Scientist: What surface of the target does this binder cover?

Colleague: A mostly helical patch on FlaR, a DNA topology modulation protein from Bacillales, where aromatic and aliphatic side chains lie among basic ones. All structures and binding changes here come from computation, with no measurement to confirm them.

Scientist: The target sequence is: MNKIHIIGSVGSGKTTLARELSAILNLPHIELDNVSWERRTSGDRRRTEEECAALLHTLVQSDQWIIEGVHTKEWVDTSFRNADLIIFLDTANHARLFRIMRRYLLQKLKIESSNYKPTKEILFNMFKWNKHFEDVAKPEFFKKYAPLQDKILIVKNKRSVDEYKQSLSAK

The starting design, an 83-residue minibinder, is: MSEKEKLRKELLESIDFFAKEQGDLFPDFVEQIMDFFGENKDKIDLKFKKLLLDFLLKKAAERGSLNGDFMKKFEEFYKKLFA

Backbone model:
Amino acid sequence: MNKIHIIGSVGSGKTTLARELSAILNLPHIELDNVSWERRTSGDRRRTEEECAALLHTLVQSDQWIIEGVHTKEWVDTSFRNADLIIFLDTANHARLFRIMRRYLLQKLKIESSNYKPTKEILFNMFKWNKHFEDVAKPEFFKKYAPLQDKILIVKNKRSVDEYKQSLSAK
Amino acid sequence: MSEKEKLRKELLESIDFFAKEQGDLFPDFVEQIMDFFGENKDKIDLKFKKLLLDFLLKKAAERGSLNGDFMKKFEEFYKKLFA
């Protein structure tokens, strides 16, 4: 098991799981947000879909990787097809919404720092993205990748994540 | 509108928005709100504490959740806010 793709919505815990599996399995962690965005000191630039496809195609040539993100667009297809395992974090929608709300409140009350000003507009966009994932991206993903179902692990709760991690560490 | 009044209004509007999204999990949501603001009582002013208490009672009544279990937790929350 050397090539893992982790997919989940905002607040799903995908980045935390990716870091943990990277440490357990000694695999490099690649965030799809860093493929979709070129990080620059002058300001981040959004890559075109063609640029994303080319970069991701290069990254998946390695024998060892953990790729994680929310993205299900066509340019991500090469990662899903090259993965040994796809982990779909299908955590409860209300738990994700609560994590989004809690973070907003902590930032608004200045208890937690933020890289951006916590506005209602940003909060509503996170809710919109989470709703779009649940209503659109998730059904389309399972429809498109039904032929790959044998390598898709659907994870619905923290217990299932913990059980999977424990199975890896016991070995 | 003052900066404090603007913050109080934005917090309540955001909480109301979240409450509407909870469905059958409204009691769990209310408990999470009480825990959050009970732990962060020094970050909110007296006016907001009163507004929040009125808001929670109103929402619980609207949702048919104004029962003994709620009232016990609400009274504990009230005591924590003003301790």

What does L11->A do in the binder's first helix?

Colleague: L11 rests against target K108. The mutation is predicted to diminish binding, and the variant has no reliably modelled position on FlaR. Alanine is probably too short to replace leucine's packing.

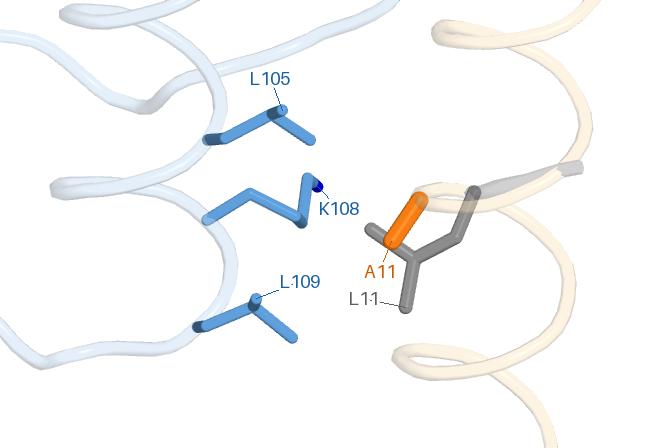
L11->A, with the old side chain gray, the new one orange, and target L105, K108 and L109 blue. Dashes in these pictures mark polar contacts in a single prediction; the description keeps to bonds found in a majority of the models.

Scientist: And N67->H, in a binder loop?

Colleague: N67 has no lasting contact with FlaR. Computed binding stays about the same. Histidine makes no steady contact either, and although small contacts appear elsewhere, asparagine stays.

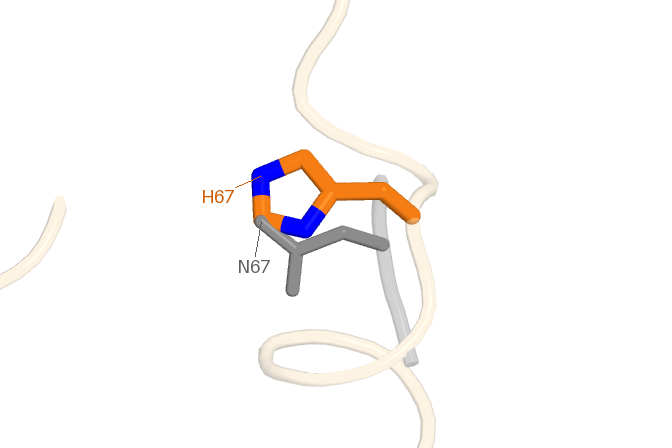
N67->H, with no target residue near enough to draw.

Scientist: What about F36->Q in the second helix?

Colleague: F36 lies across target R102, L105, L106 and L109. Computed binding goes down, and the bound arrangement becomes uncertain. A polar amide likely suits this leucine-rich patch poorly.

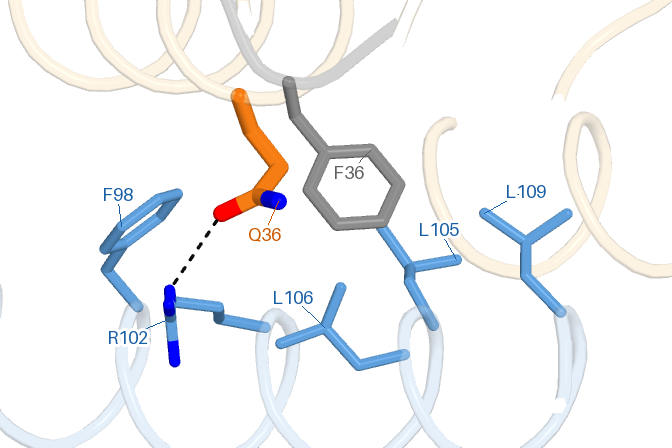
F36->Q beside target F98, R102, L105, L106 and L109.

Scientist: And next door, F37->Y?

Colleague: F37 touches target L105. Tyrosine is predicted to diminish binding. No dependable model of the complex emerges, but the added hydroxyl may be hard to accommodate in nonpolar surroundings.

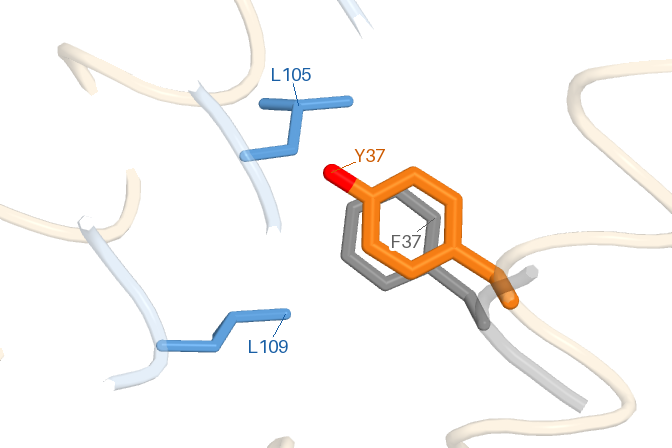
F37->Y near target L105 and L109.

Scientist: How does N40->Y fare, further along that helix?

Colleague: N40 meets I111 in a target loop. Computed binding goes up, making this the best design so far. Tyrosine keeps that contact and also reaches target L106, so its ring probably covers hydrophobic surface that asparagine leaves open.

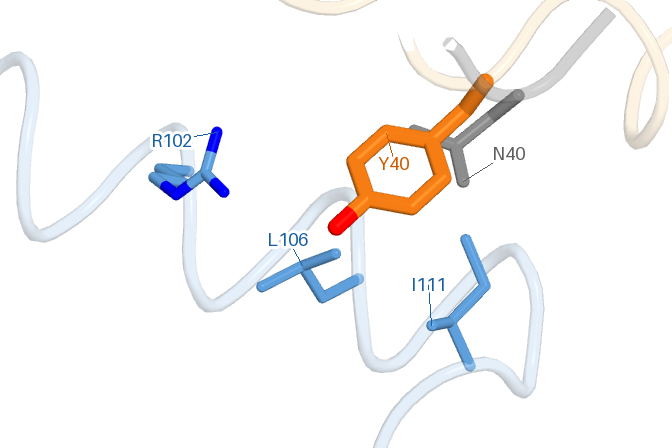
N40->Y with target R102, L106 and I111.

Scientist: With Y40 in place, what does E10->V do?

Colleague: E10, in the first helix, lies against target K108 and forms a salt bridge with it. The mutation is predicted to diminish binding. Valine still touches K108 but cannot pair with its charge, and binder L7 loses its contact there too. The missing charge is the likely cost.

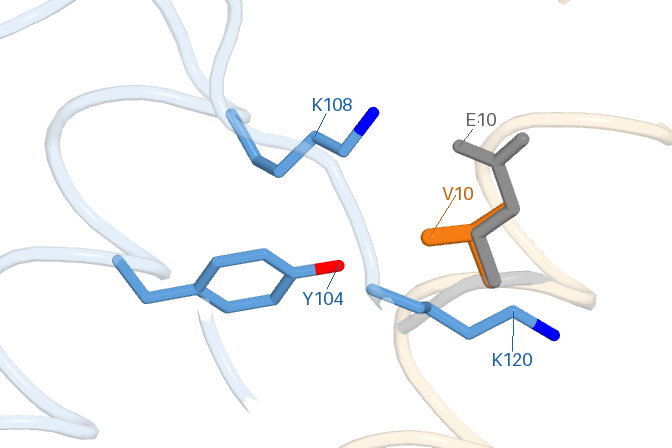
E10->V with target Y104, K108 and K120.

Scientist: And E13->Q, a turn along?

Colleague: E13 forms a salt bridge with target K120. Predicted binding hardly moves. Glutamine hydrogen bonds to the same lysine, which may be an adequate substitute. The design retains E13.

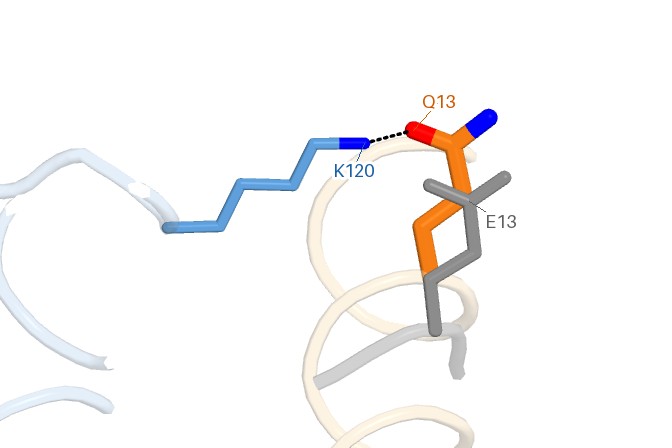
E13->Q beside target K120.

Scientist: What happens with Q22->V, late in the first helix?

Colleague: Q22 only grazes target H94 and L97. Computed binding holds level, so glutamine stays. Valine brushes target F98, and binder D28 gains contact with that ring, but apparently these shifts amount to little.

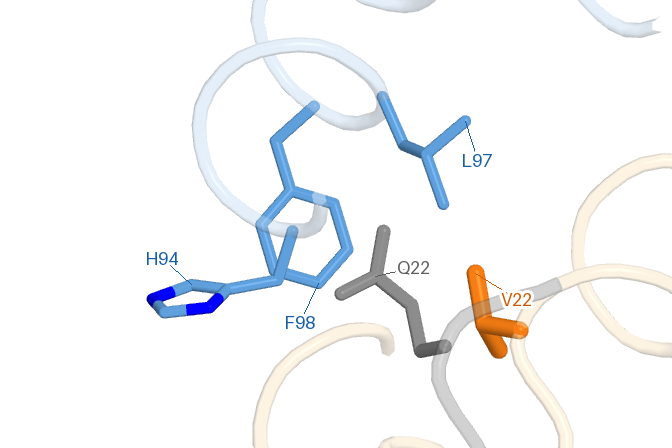
Q22->V near target H94, L97 and F98.

Scientist: And L25->H, in the loop after that helix?

Colleague: L25 sits against target H94. Histidine is predicted to boost binding and is carried forward. It touches H94 too. Elsewhere, binder E10 gains a hydrogen bond to target Y104 and binder F29 meets target F98, while binder E39 loses its salt bridge to target R102. A flat, polar ring may match H94 better than an aliphatic group does.

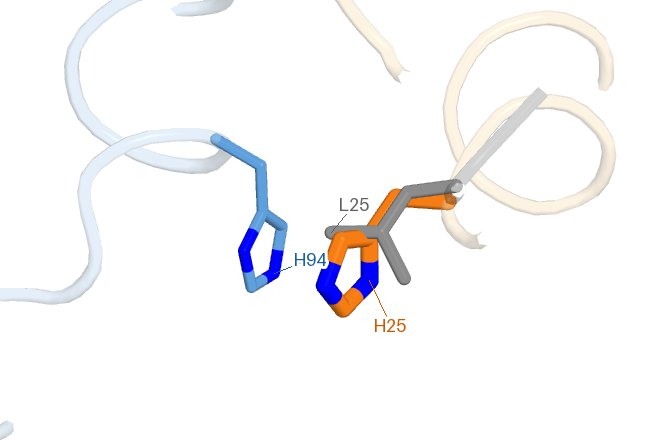
L25->H beside target H94.

Scientist: What about D28->E, early in the second helix?

Colleague: In the best design so far, D28 has no consistent partner on FlaR. Computed binding is essentially unchanged. The longer glutamate just reaches target H94, probably too lightly to matter, while binder F18 and F29 lose contact with target I100 and F98, respectively. D28 stays.

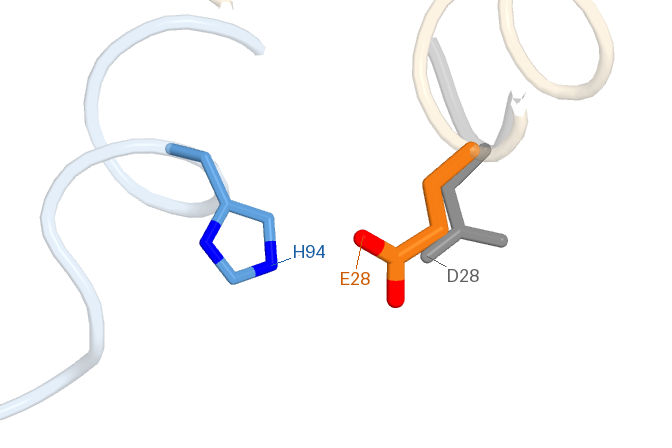
D28->E near target H94.

Scientist: And K43->M, at the other end of that helix?

Colleague: K43 leans on target I111. Computed binding goes up, and the mutation is kept. Methionine touches the same residue, so the likely difference is chemical: it offers a flexible chain without bringing a charge near isoleucine.

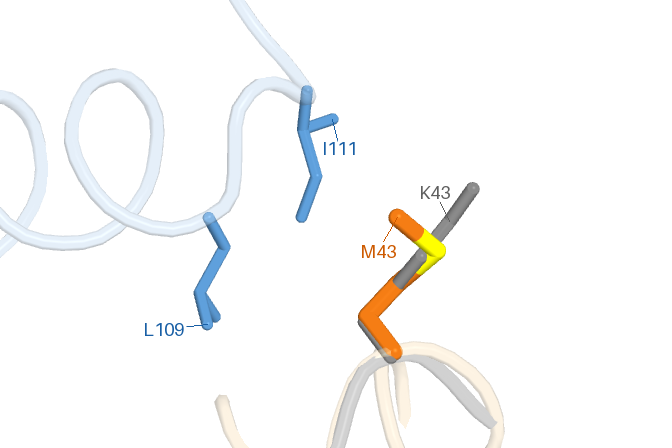
K43->M with target L109 and I111.

Scientist: Back in the first helix, what does F18->A do?

Colleague: F18 contacts target L97, I100, M101 and L123. Alanine is predicted to boost binding, so this variant becomes the best design so far. A18 touches target M101 and F127, while binder S14 gains a hydrogen bond to target Y104, and binder Q22 gains one to the backbone of target H94. Removing the bulky ring may let the helix settle more favorably.

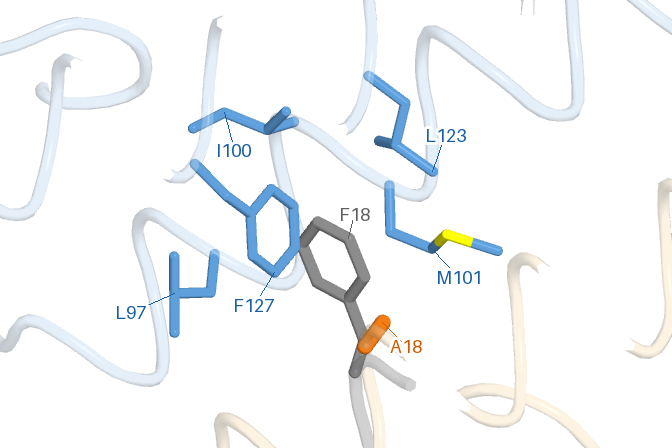
F18->A among target L97, I100, M101, L123 and F127.

Scientist: On that background, how does F36->V fare?

Colleague: F36 still spans target R102, L105, L106 and L109. Computed binding stays about level, and phenylalanine is retained. Valine touches target F98 and R102, while binder F37 picks up target L109. Nonpolar character may matter more than size here, though glutamine and valine appear in different backgrounds, which limits the comparison.

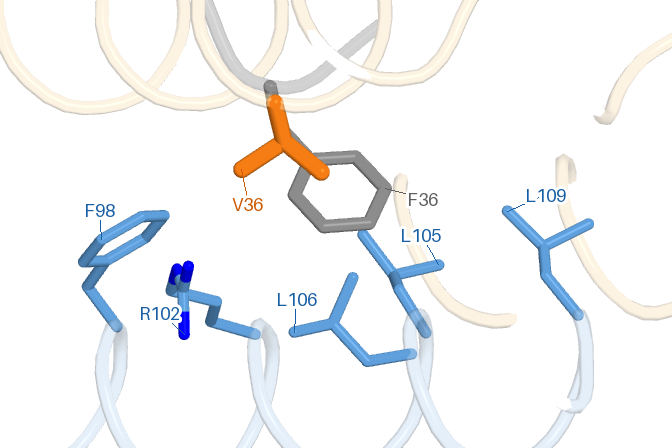
F36->V beside target F98, R102, L105, L106 and L109.

Scientist: What about H25->I in the loop?

Colleague: By now, binder H25 both touches target H94 and hydrogen bonds to it. Computed binding goes down with isoleucine. It still touches H94, but its side chain cannot form that bond. Binder Q22 also loses its hold on H94, and binder E10 its bond to target Y104. As with leucine, aliphatic packing alone seems a poorer match.

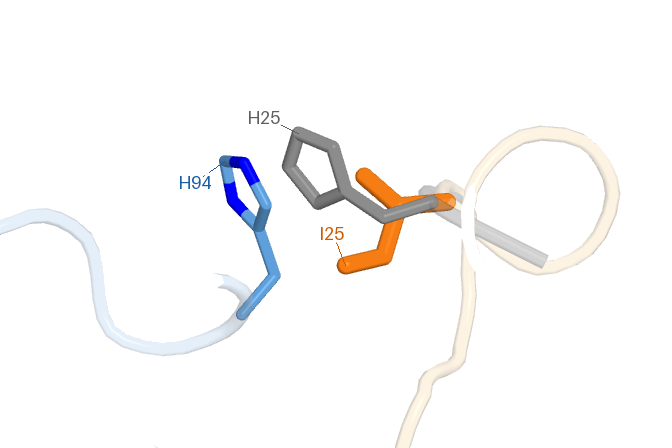
H25->I beside target H94.

Scientist: And Q22->F?

Colleague: Q22 now rests on target H94 and bonds to its backbone. The prediction shows no appreciable change in binding. Phenylalanine covers target H94, L97 and F98, and binder E39 regains its salt bridge to target R102. However, the hydrogen bonds to H94 disappear, along with binder E10's bond to target Y104 and binder F29's contact with target M101. Gains and losses plausibly cancel, and Q22 stays.

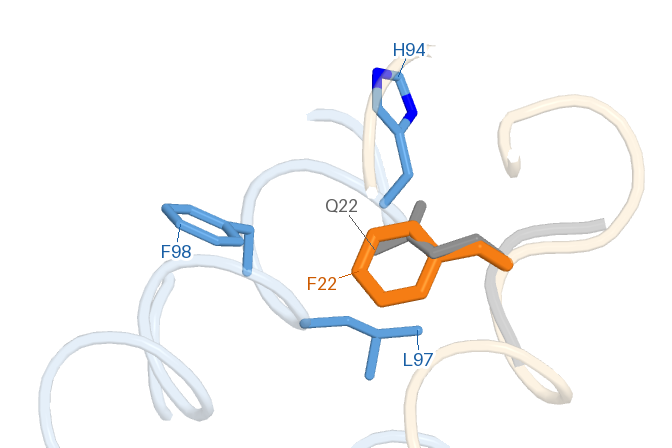
Q22->F with target H94, L97 and F98.

Scientist: Which design is best overall?

Colleague: The one carrying F18->A + L25->H + N40->Y + K43->M. Its predicted binding is far better than the starting design's, and its interface is modelled with confidence. Its sequence is: MSEKEKLRKELLESIDFAAKEQGDHFPDFVEQIMDFFGEYKDMIDLKFKKLLLDFLLKKAAERGSLNGDFMKKFEEFYKKLFA

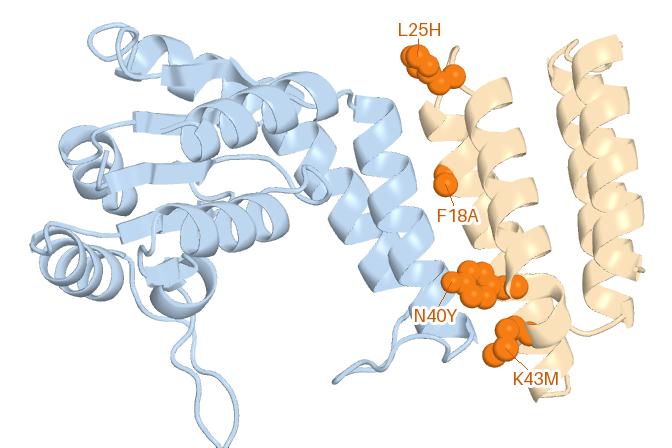
The whole final complex, with the target pale blue, the binder pale orange, and side chains that differ from the start as orange spheres.

Scientist: So what does FlaR want from a binder?

Colleague: The predictions favor two helices covering its hydrophobic patch, supported by polar contacts. On the binder's first helix, they favor glutamate at 10 and leucine at 11 against target K108, and a small residue at 18 against target M101 and F127. Either glutamate or glutamine at 13 suits target K120. In the loop, histidine at 25 is preferred opposite target H94.

On the second helix, they favor a nonpolar residue at 36, phenylalanine at 37 against target L105, and tyrosine at 40 and methionine at 43 around target I111. Binder positions 22, 28 and 67 tolerate the mutations tried.

The changes to avoid, by these predictions, are valine in place of the acid at 10, alanine at 11, a bulky ring at 18, an aliphatic residue at 25, and added polarity at 36 or 37.